Researcher: Which target is this, and what are the starting sequences?

Modeller: The target is a toxin protein from Gammaproteobacteria, possibly one domain of a longer chain. The binder is a nanobody, and residue numbers simply count along each chain.

Researcher: Then these are the two chains we start from.
Target: MASYQLRELARADLAAIWRYTAKHWGQRQADCYLRDLHHACVELADNPYLGRTRDEVKCGYRSLPQGRHVIFYLITASGVEIIGFPHQSEDVIGHFETDLP
Starting nanobody: QVQLVESGGGLVQAGDSLRLSCAASGRTYFIQYTGWFRQALGKEREFVAVIDLSTGSTYYTDSVKGRFTISRDNAKNTVYLQMNSLKPEDTAVYYCARAWFGDVIDGKFILIADYWGQGTQVTVSS

Here is the predicted structure of the unmutated complex.
Amino acid sequence: MASYQLRELARADLAAIWRYTAKHWGQRQADCYLRDLHHACVELADNPYLGRTRDEVKCGYRSLPQGRHVIFYLITASGVEIIGFPHQSEDVIGHFETDLP
Amino acid sequence: QVQLVESGGGLVQAGDSLRLSCAASGRTYFIQYTGWFRQALGKEREFVAVIDLSTGSTYYTDSVKGRFTISRDNAKNTVYLQMNSLKPEDTAVYYCARAWFGDVIDGKFILIADYWGQGTQVTVSS
Repeated sequence: MASYQLRELARADLAAIWRYTAKHWGQRQADCYLRDLHHACVELADNPYLGRTRDEVKCGYRSLPQGRHVIFYLITASGVEIIGFPHQSEDVIGHFETDLP
Repeated sequence: QVQLVESGGGLVQAGDSLRLSCAASGRTYFIQYTGWFRQALGKEREFVAVIDLSTGSTYYTDSVKGRFTISRDNAKNTVYLQMNSLKPEDTAVYYCARAWFGDVIDGKFILIADYWGQGTQVTVSS
């Protein structure tokens, strides 16, 4: 069965995105935006090659844009592992250099 | 998709106990949490309790702490809500939900669910 899992950085990214969106546009909008990210992750679990390769960031990384963020992930035997959700304008390498608990 | 079936509701007296069950079946992508919510007549649905299905960690709304216990049986794909010392203000339709996201944000547990049960009525008479 295809599935997706979230790394700790990805969880932290989602919480930060929720907090920022809720502060600026309200909780309903934040819930909707995170739900859109979730649906994209489900799509990736079913179609892992949808995103483009990002080996220049790290070997095996792939990315798919969604809204104002980019979903970074790895393909796994059971589906995909979501690495993080950097903002589309963010320094991607810098975002993942702080990928420590 | 995921199908959730609540059971165990009913009419009880104040001080009594009830145990609700939420049985899940079907395909899951990433269901990390099962939570319980309740909705009293004329009120908005409110968070009650949540359990992390992988770690067993739990979180409760203040009004039920010490009285309600959420637990899991992963082998049966079932989550339970043990409700002790029931009060008339606990009267509501209780819903279980499976969620892909949950975290404590600004002192509140934020749970974003994609799957909901149909609900089970709990009525506590004084």

Researcher: How does the starting design sit, and how far can I trust that?

Modeller: Every structure and every ranking here comes from computer prediction; nothing has been tested at the bench. In the model, CDR3 lies across the target's helices. Binder Trp100, Phe101, Ile105, Ile110 and Ile112 cover a greasy surface around target Leu14, Ala15, Trp18 and Leu34, while binder Asp106 and Asp114 form salt bridges with target Arg19 and Arg35. CDR1 reaches the target's N-terminal end: Tyr29 touches Ala2, Val42 and Asp46, Phe30 covers Ser3 to Gln5, and Gln32 and Tyr33 hydrogen-bond to Arg11. This design is the first reference.

Researcher: Start late in CDR3. Can the Ala113 to Glu mutant out-bind the reference?

Modeller: No, it is predicted to fall short. Ala113 only grazes target Arg35, and the model finds no settled position for Glu113. An acid near an arginine sounds attractive, but the larger side chain may not fit here. The reference stays.

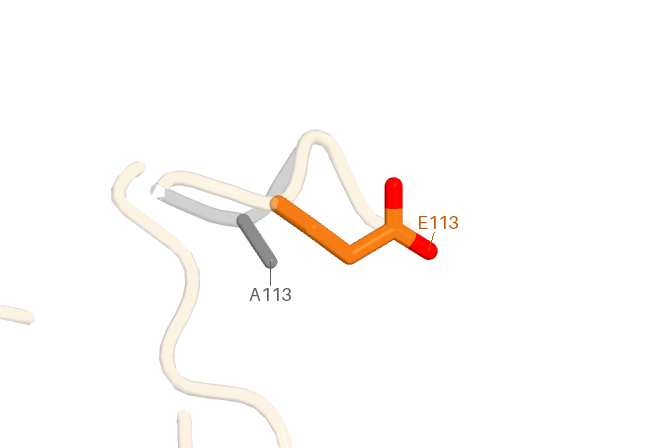
Close-up of binder Ala113 to Glu, old side chain gray and new one orange, with no target residue near enough to appear in blue. Only one of the repeated predictions is pictured each time, with dashes for its possible hydrogen bonds; the text follows the consensus of the predictions, so the two can differ.

Researcher: Next, three edits together: Phe30 to Ser and Gln32 to Tyr in CDR1, and Ile112 to Val in CDR3. Would you anticipate weaker binding than the reference?

Modeller: Yes, weaker binding is predicted. Ser30 keeps only a faint touch on target Tyr4, Tyr32 loses the hydrogen bond to Arg11, and Val112 swaps Leu34 for Arg35 while staying on Asp31. Lost contact area in CDR1 is a likely factor, but the edits can't be separated. The reference is unchanged.

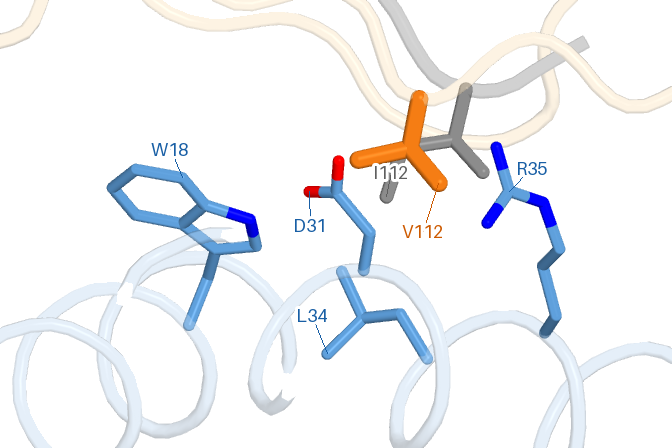
Close-up of binder Ile112 to Val beside target Trp18, Asp31, Leu34 and Arg35.

Researcher: Take Ile105 to Asp, in the middle of CDR3. Is that mutant a tighter or a looser binder?

Modeller: Looser, by prediction. Ile105 rests against target Ala15, Trp18 and Arg19, and Asp105 has no reliable placement there. A charged side chain probably suits the greasy part of this site poorly, even with Arg19 close by. The reference holds.

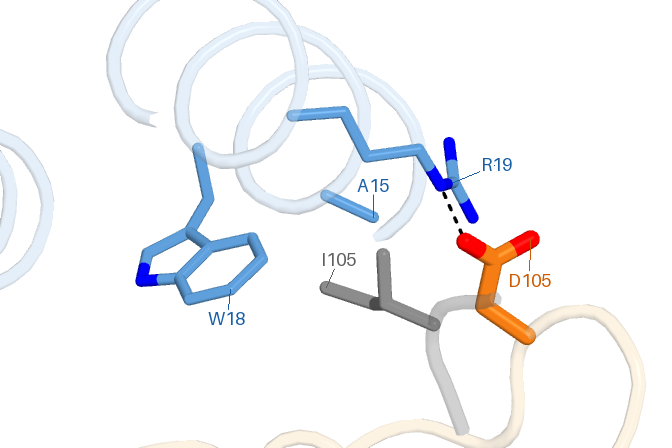
Close-up of binder Ile105 to Asp near target Ala15, Trp18 and Arg19.

Researcher: Tell me if Tyr29 to Met, Tyr33 to Phe and Ile105 to Leu, made together, compromise binding.

Modeller: Yes, binding is predicted to suffer. None of the three new side chains is placed with confidence. Met29 and Phe33 cannot replace the side-chain hydrogen bonds that the tyrosines make to target Asp46 and Arg11, which may contribute, though the share of each edit is unknown. We keep the reference.

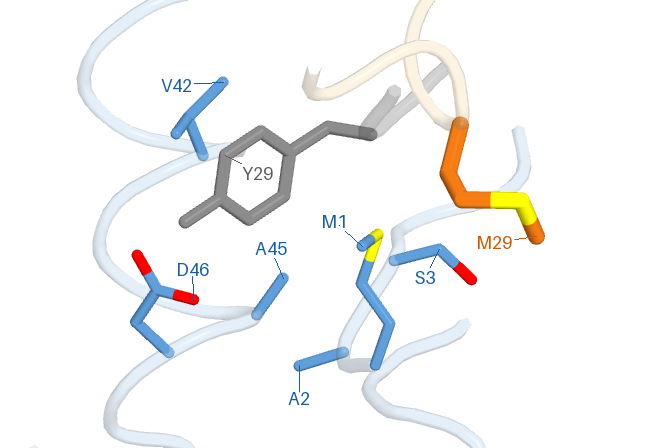
Close-up of binder Tyr29 to Met near target Met1, Ala2, Ser3, Val42, Ala45 and Asp46.

Researcher: Can a mutant with Phe30 to Leu, Tyr33 to Phe and Asp114 to Tyr out-bind the reference?

Modeller: No, the prediction puts it behind. All three new residues are poorly resolved. At 114, an acid that pairs with target Arg35 and hydrogen-bonds to His38 gives way to an uncharged ring, so lost charge pairing is a plausible cause, but not an isolated one. The reference remains.

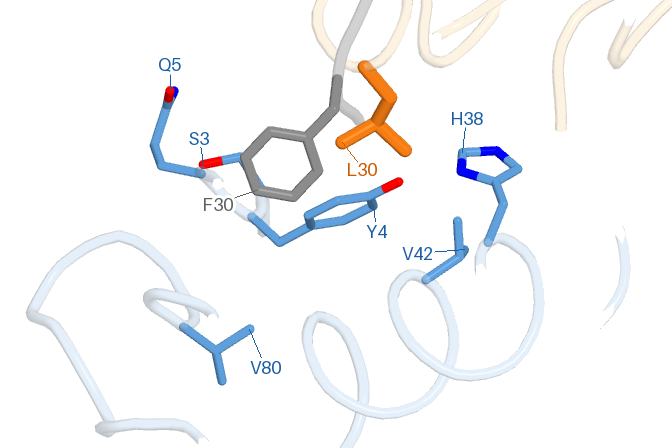
Close-up of binder Phe30 to Leu near target Ser3, Tyr4, Gln5, His38, Val42 and Val80.

Researcher: Stay at that position with Asp114 to Glu. Would you anticipate weaker binding than the reference?

Modeller: No; much better binding is predicted, and Glu114 is carried forward in a new reference. The old salt bridge with target Arg35 and hydrogen bond to His38 give way to a hydrogen bond to His39. Glutamate keeps the negative charge on a longer arm, which may suit this basic patch, but the contacts alone don't explain so large a gain. Nearby, Tyr29 shifts from Ala2 to Met1.

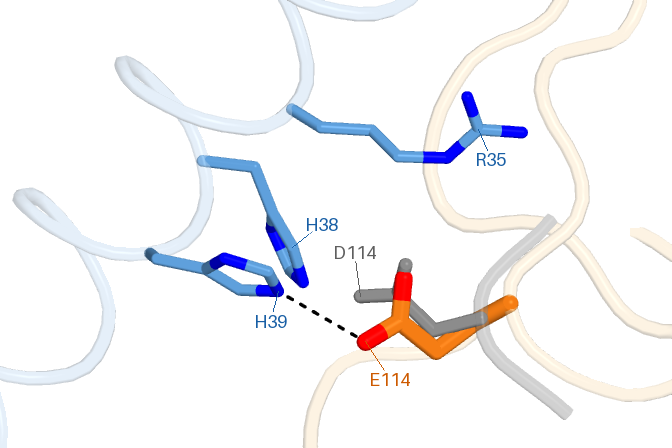
Close-up of binder Asp114 to Glu near target Arg35, His38 and His39.

Researcher: On that reference, Tyr29 to Leu, Phe101 to Met and Asp106 to Asn. Tighter or looser?

Modeller: Much looser, according to the prediction. Tyr29 had touched target Met1, Phe101 had covered Leu14, Ala15 and Leu34, and Asp106 had paired with Arg19; none of the replacements is placed confidently. Asparagine has no charge to offer Arg19, which could be part of the cost. The trio can't be untangled, and the reference stays.

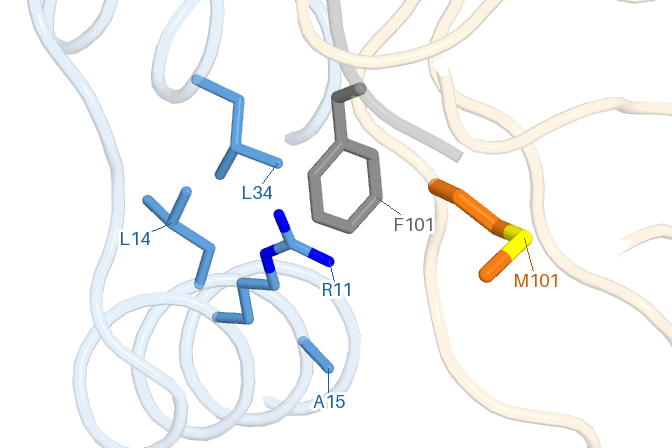
Close-up of binder Phe101 to Met near target Arg11, Leu14, Ala15 and Leu34.

Researcher: Now one edit in CDR3, Phe101 to Trp. Tell me if it compromises binding.

Modeller: Yes, the model expects weaker binding. Yet Trp101 touches the same target residues as Phe101: Leu14, Ala15 and Leu34. The contact list therefore doesn't explain the drop; the bulkier ring may simply fit less well. Phe101 stays in the reference.

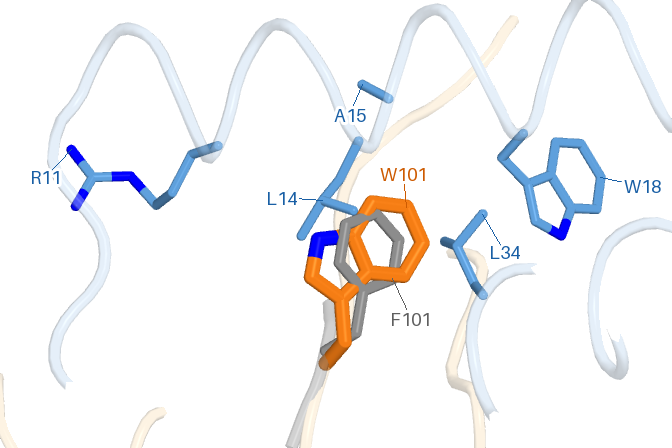
Close-up of binder Phe101 to Trp near target Arg11, Leu14, Ala15, Trp18 and Leu34.

Researcher: Can Phe101 to Pro, Ile110 to Gln and Ile112 to Val together out-bind the reference?

Modeller: No, this mutant is predicted to fall far short. Phe101's contacts, Ile110's hold on target Trp18 and Ile112's contact with Asp31 and Leu34 all lose their confident placement. Removing greasy surface at several points probably hurts, but no single edit can be blamed. The reference is kept.

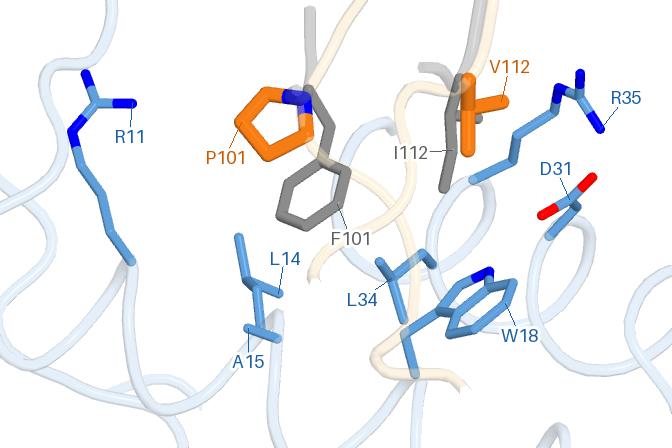
Close-up of binder Phe101 to Pro and Ile112 to Val, laid onto the earlier pose, near target Arg11, Leu14, Ala15, Trp18, Asp31, Leu34 and Arg35.

Researcher: Return to 105, this time Ile105 to Leu alone. Would you anticipate weaker binding?

Modeller: Yes, much weaker binding is predicted. Leu105 still touches target Trp18 but no longer Ala15 or Arg19. Leucine is as greasy as isoleucine, so the shape of the side chain seems to matter here. Ile105 remains.

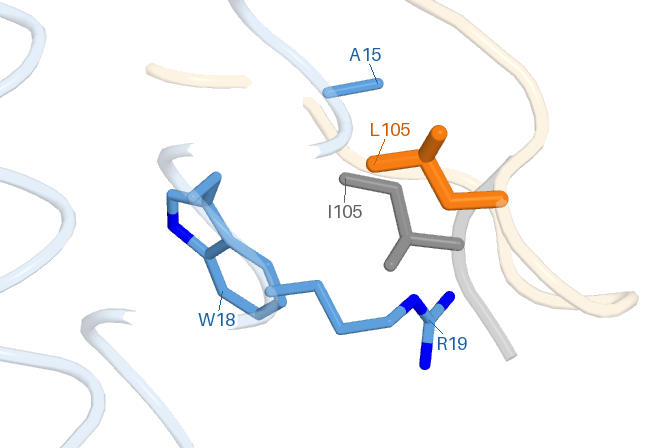
Close-up of binder Ile105 to Leu near target Ala15, Trp18 and Arg19.

Researcher: In CDR1, is the Phe30 to Asn mutant a tighter or a looser binder?

Modeller: Neither; its predicted affinity roughly matches the reference. Phe30 spreads over target Ser3, Tyr4, His38 and Val42. Asn30 touches only Tyr4, but its side chain hydrogen-bonds to that residue's backbone, and this polar contact may offset the lost area. With no gain, the reference keeps Phe30.

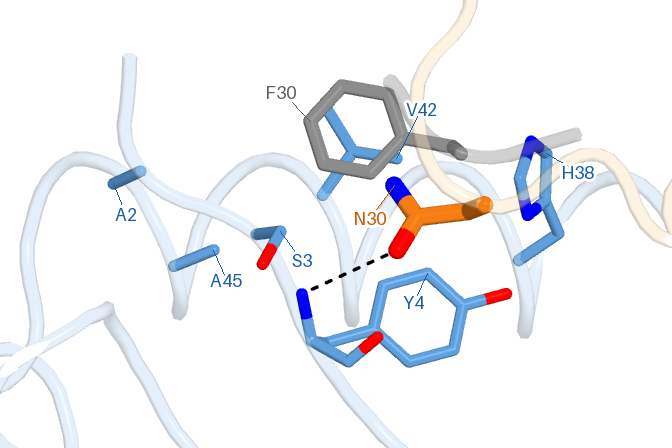
Close-up of binder Phe30 to Asn near target Ala2, Ser3, Tyr4, His38, Val42 and Ala45.

Researcher: Tell me if Glu114 to Tyr compromises binding.

Modeller: Yes, badly, by prediction. Glu114's hydrogen bond to target His39 goes, and Tyr114 has no dependable position. This edit stands alone, so it supports the idea that an acid suits this basic patch better than a neutral ring. Glu114 stays.

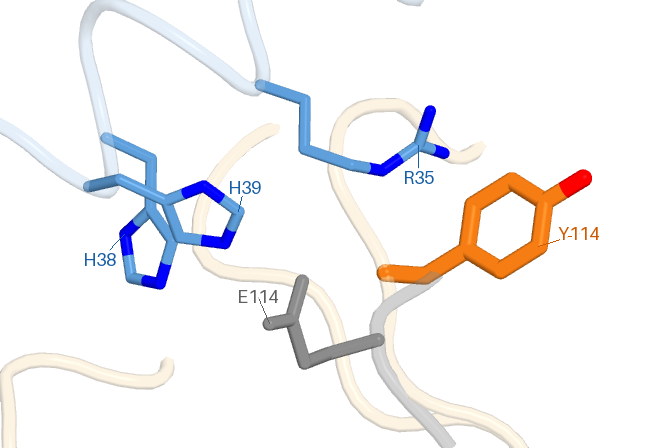
Close-up of binder Glu114 to Tyr near target Arg35, His38 and His39.

Researcher: Can Ile105 to Val out-bind the reference?

Modeller: No, it is predicted to be far weaker. Val105 keeps target Trp18 but loses Ala15 and Arg19, the same pattern as Leu105. Valine is smaller, so it may leave part of the surface uncovered. Ile105 is retained.

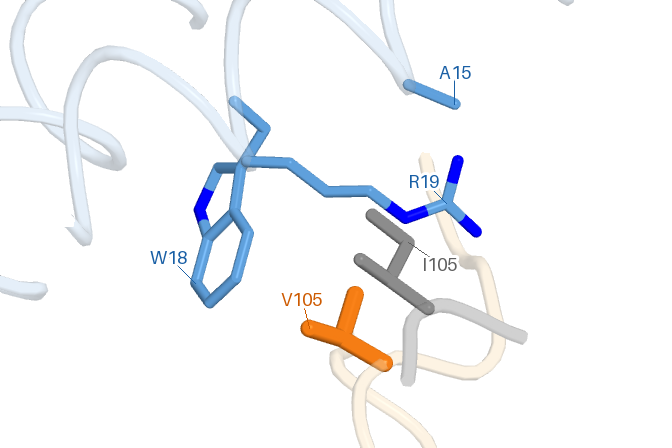
Close-up of binder Ile105 to Val near target Ala15, Trp18 and Arg19.

Researcher: Consider Tyr29 to Asn and Phe30 to Arg in CDR1, with Asp103 to Leu in CDR3. Would you anticipate weaker binding than the reference?

Modeller: Yes, far weaker binding is predicted, despite some new contacts. Arg30 forms a salt bridge with target Asp46 and touches Met1 and Val42, Leu103 covers Ala15 and Trp18, and Asn29 stays on Met1. Phe101 loses Ala15, which Leu103 may be crowding, but that seems too small to account for the fall. The reference doesn't move.

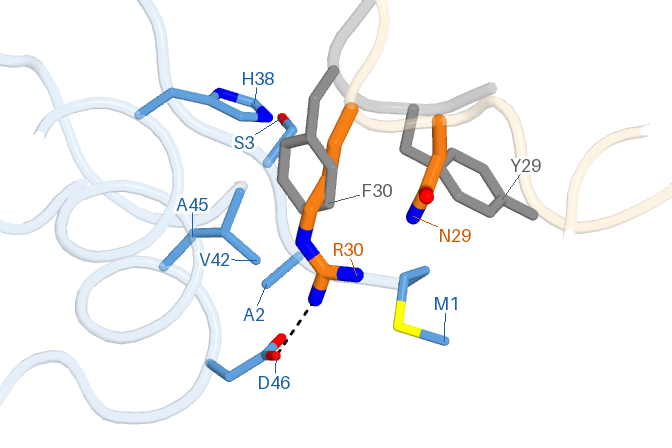
Close-up of binder Tyr29 to Asn and Phe30 to Arg near target Met1, Ala2, Ser3, His38, Val42, Ala45 and Asp46.

Researcher: Three in CDR3: Trp100 to Tyr, Ile112 to Lys and Ala113 to Asp. Tighter or looser?

Modeller: Much looser in the prediction. Trp100 had covered target Leu14, Leu34 and His38, Ile112 had met Asp31 and Leu34, and Ala113's backbone had hydrogen-bonded to Arg35. None of the new residues is confidently placed. Putting charge at 112, against Leu34, may be costly, though the edits came together. The reference stands.

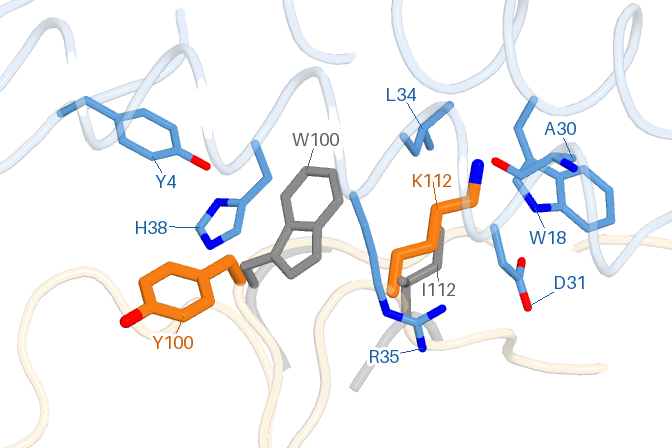
Close-up of binder Trp100 to Tyr and Ile112 to Lys, laid onto the earlier pose, near target Tyr4, Trp18, Ala30, Asp31, Leu34, Arg35 and His38.

Researcher: Tell me if Trp100 to Phe, by itself, compromises binding.

Modeller: It doesn't; binding is predicted to improve, and Phe100 joins Glu114 in the new reference. Phe100 keeps target Leu34 and His38 and trades Leu14 for Arg35. A smaller aromatic ring may fit better here, even though Phe30 loses its touch on His38.

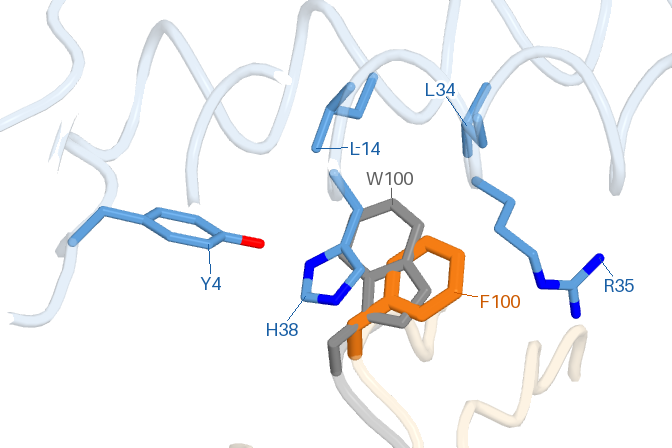
Close-up of binder Trp100 to Phe near target Tyr4, Leu14, Leu34, Arg35 and His38.

Researcher: On that reference, can Tyr29 to Arg, Phe30 to His and Tyr33 to Ala together out-bind it?

Modeller: Yes, the model predicts better binding, and all three are carried forward. Arg29 forms a salt bridge with target Asp46, hydrogen-bonds to the backbone of Ala2, and touches Met1 and Val42. His30's side chain hydrogen-bonds to the backbone of Tyr4. Ala33 makes no steady contact, but Asp52, Ser54 and Gly102 now engage Arg11. Glu114 loses its contacts with Arg35 and His39. The new charge pairing is a plausible source of the gain, shared among edits we can't yet separate.

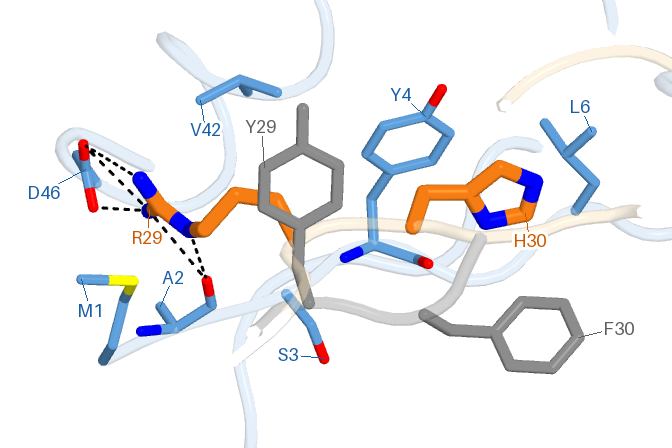
Close-up of binder Tyr29 to Arg and Phe30 to His, with the old binder laid onto the new pose, near target Met1, Ala2, Ser3, Tyr4, Leu6, Val42 and Asp46.

Researcher: Put the tyrosine back, then: Arg29 to Tyr alone. Would you anticipate weaker binding?

Modeller: Yes, weaker binding is predicted. Tyr29 only skims target Ala2, Val42 and Asp46, and the salt bridge is gone. That isolates Arg29 as helpful in this setting, probably through its charge. The reference keeps it.

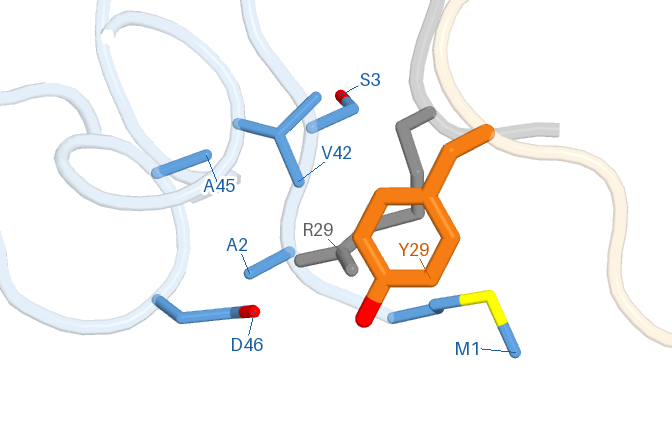
Close-up of binder Arg29 to Tyr near target Met1, Ala2, Ser3, Val42, Ala45 and Asp46.

Researcher: So which design ends up best?

Modeller: The reference with Arg29, His30, Ala33, Phe100 and Glu114. It is predicted to bind far better than the start, with a confidently modelled interface.
Best nanobody: QVQLVESGGGLVQAGDSLRLSCAASGRTRHIQATGWFRQALGKEREFVAVIDLSTGSTYYTDSVKGRFTISRDNAKNTVYLQMNSLKPEDTAVYYCARAFFGDVIDGKFILIAEYWGQGTQVTVSS

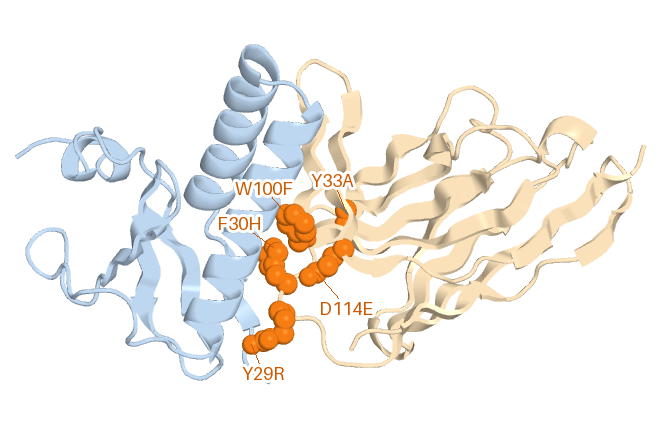
The whole complex, target pale blue and nanobody pale orange, with the side chains that differ from the start as orange spheres.

Researcher: What does this target want from a binder?

Modeller: The predictions favor a greasy CDR3 core framed by charge. Position 105 wants isoleucine: aspartate, leucine and valine each do worse alone. Phenylalanine is the best choice tried at 100 and 101, where tryptophan ranks lower. At 114, keep an acid, preferably glutamate, and avoid tyrosine. Leave 113 small, since glutamate there does worse.

In CDR1, arginine at 29 suits target Asp46. Position 30 is more tolerant: asparagine matches phenylalanine, and histidine appears in the best design, though its own share is unknown. The same doubt covers alanine at 33. Keeping isoleucine at 110 and 112 and aspartate at 106 looks prudent, but their replacements were only tried in groups. And new contacts alone are no guarantee, as the mutant with Arg30 and Leu103 shows.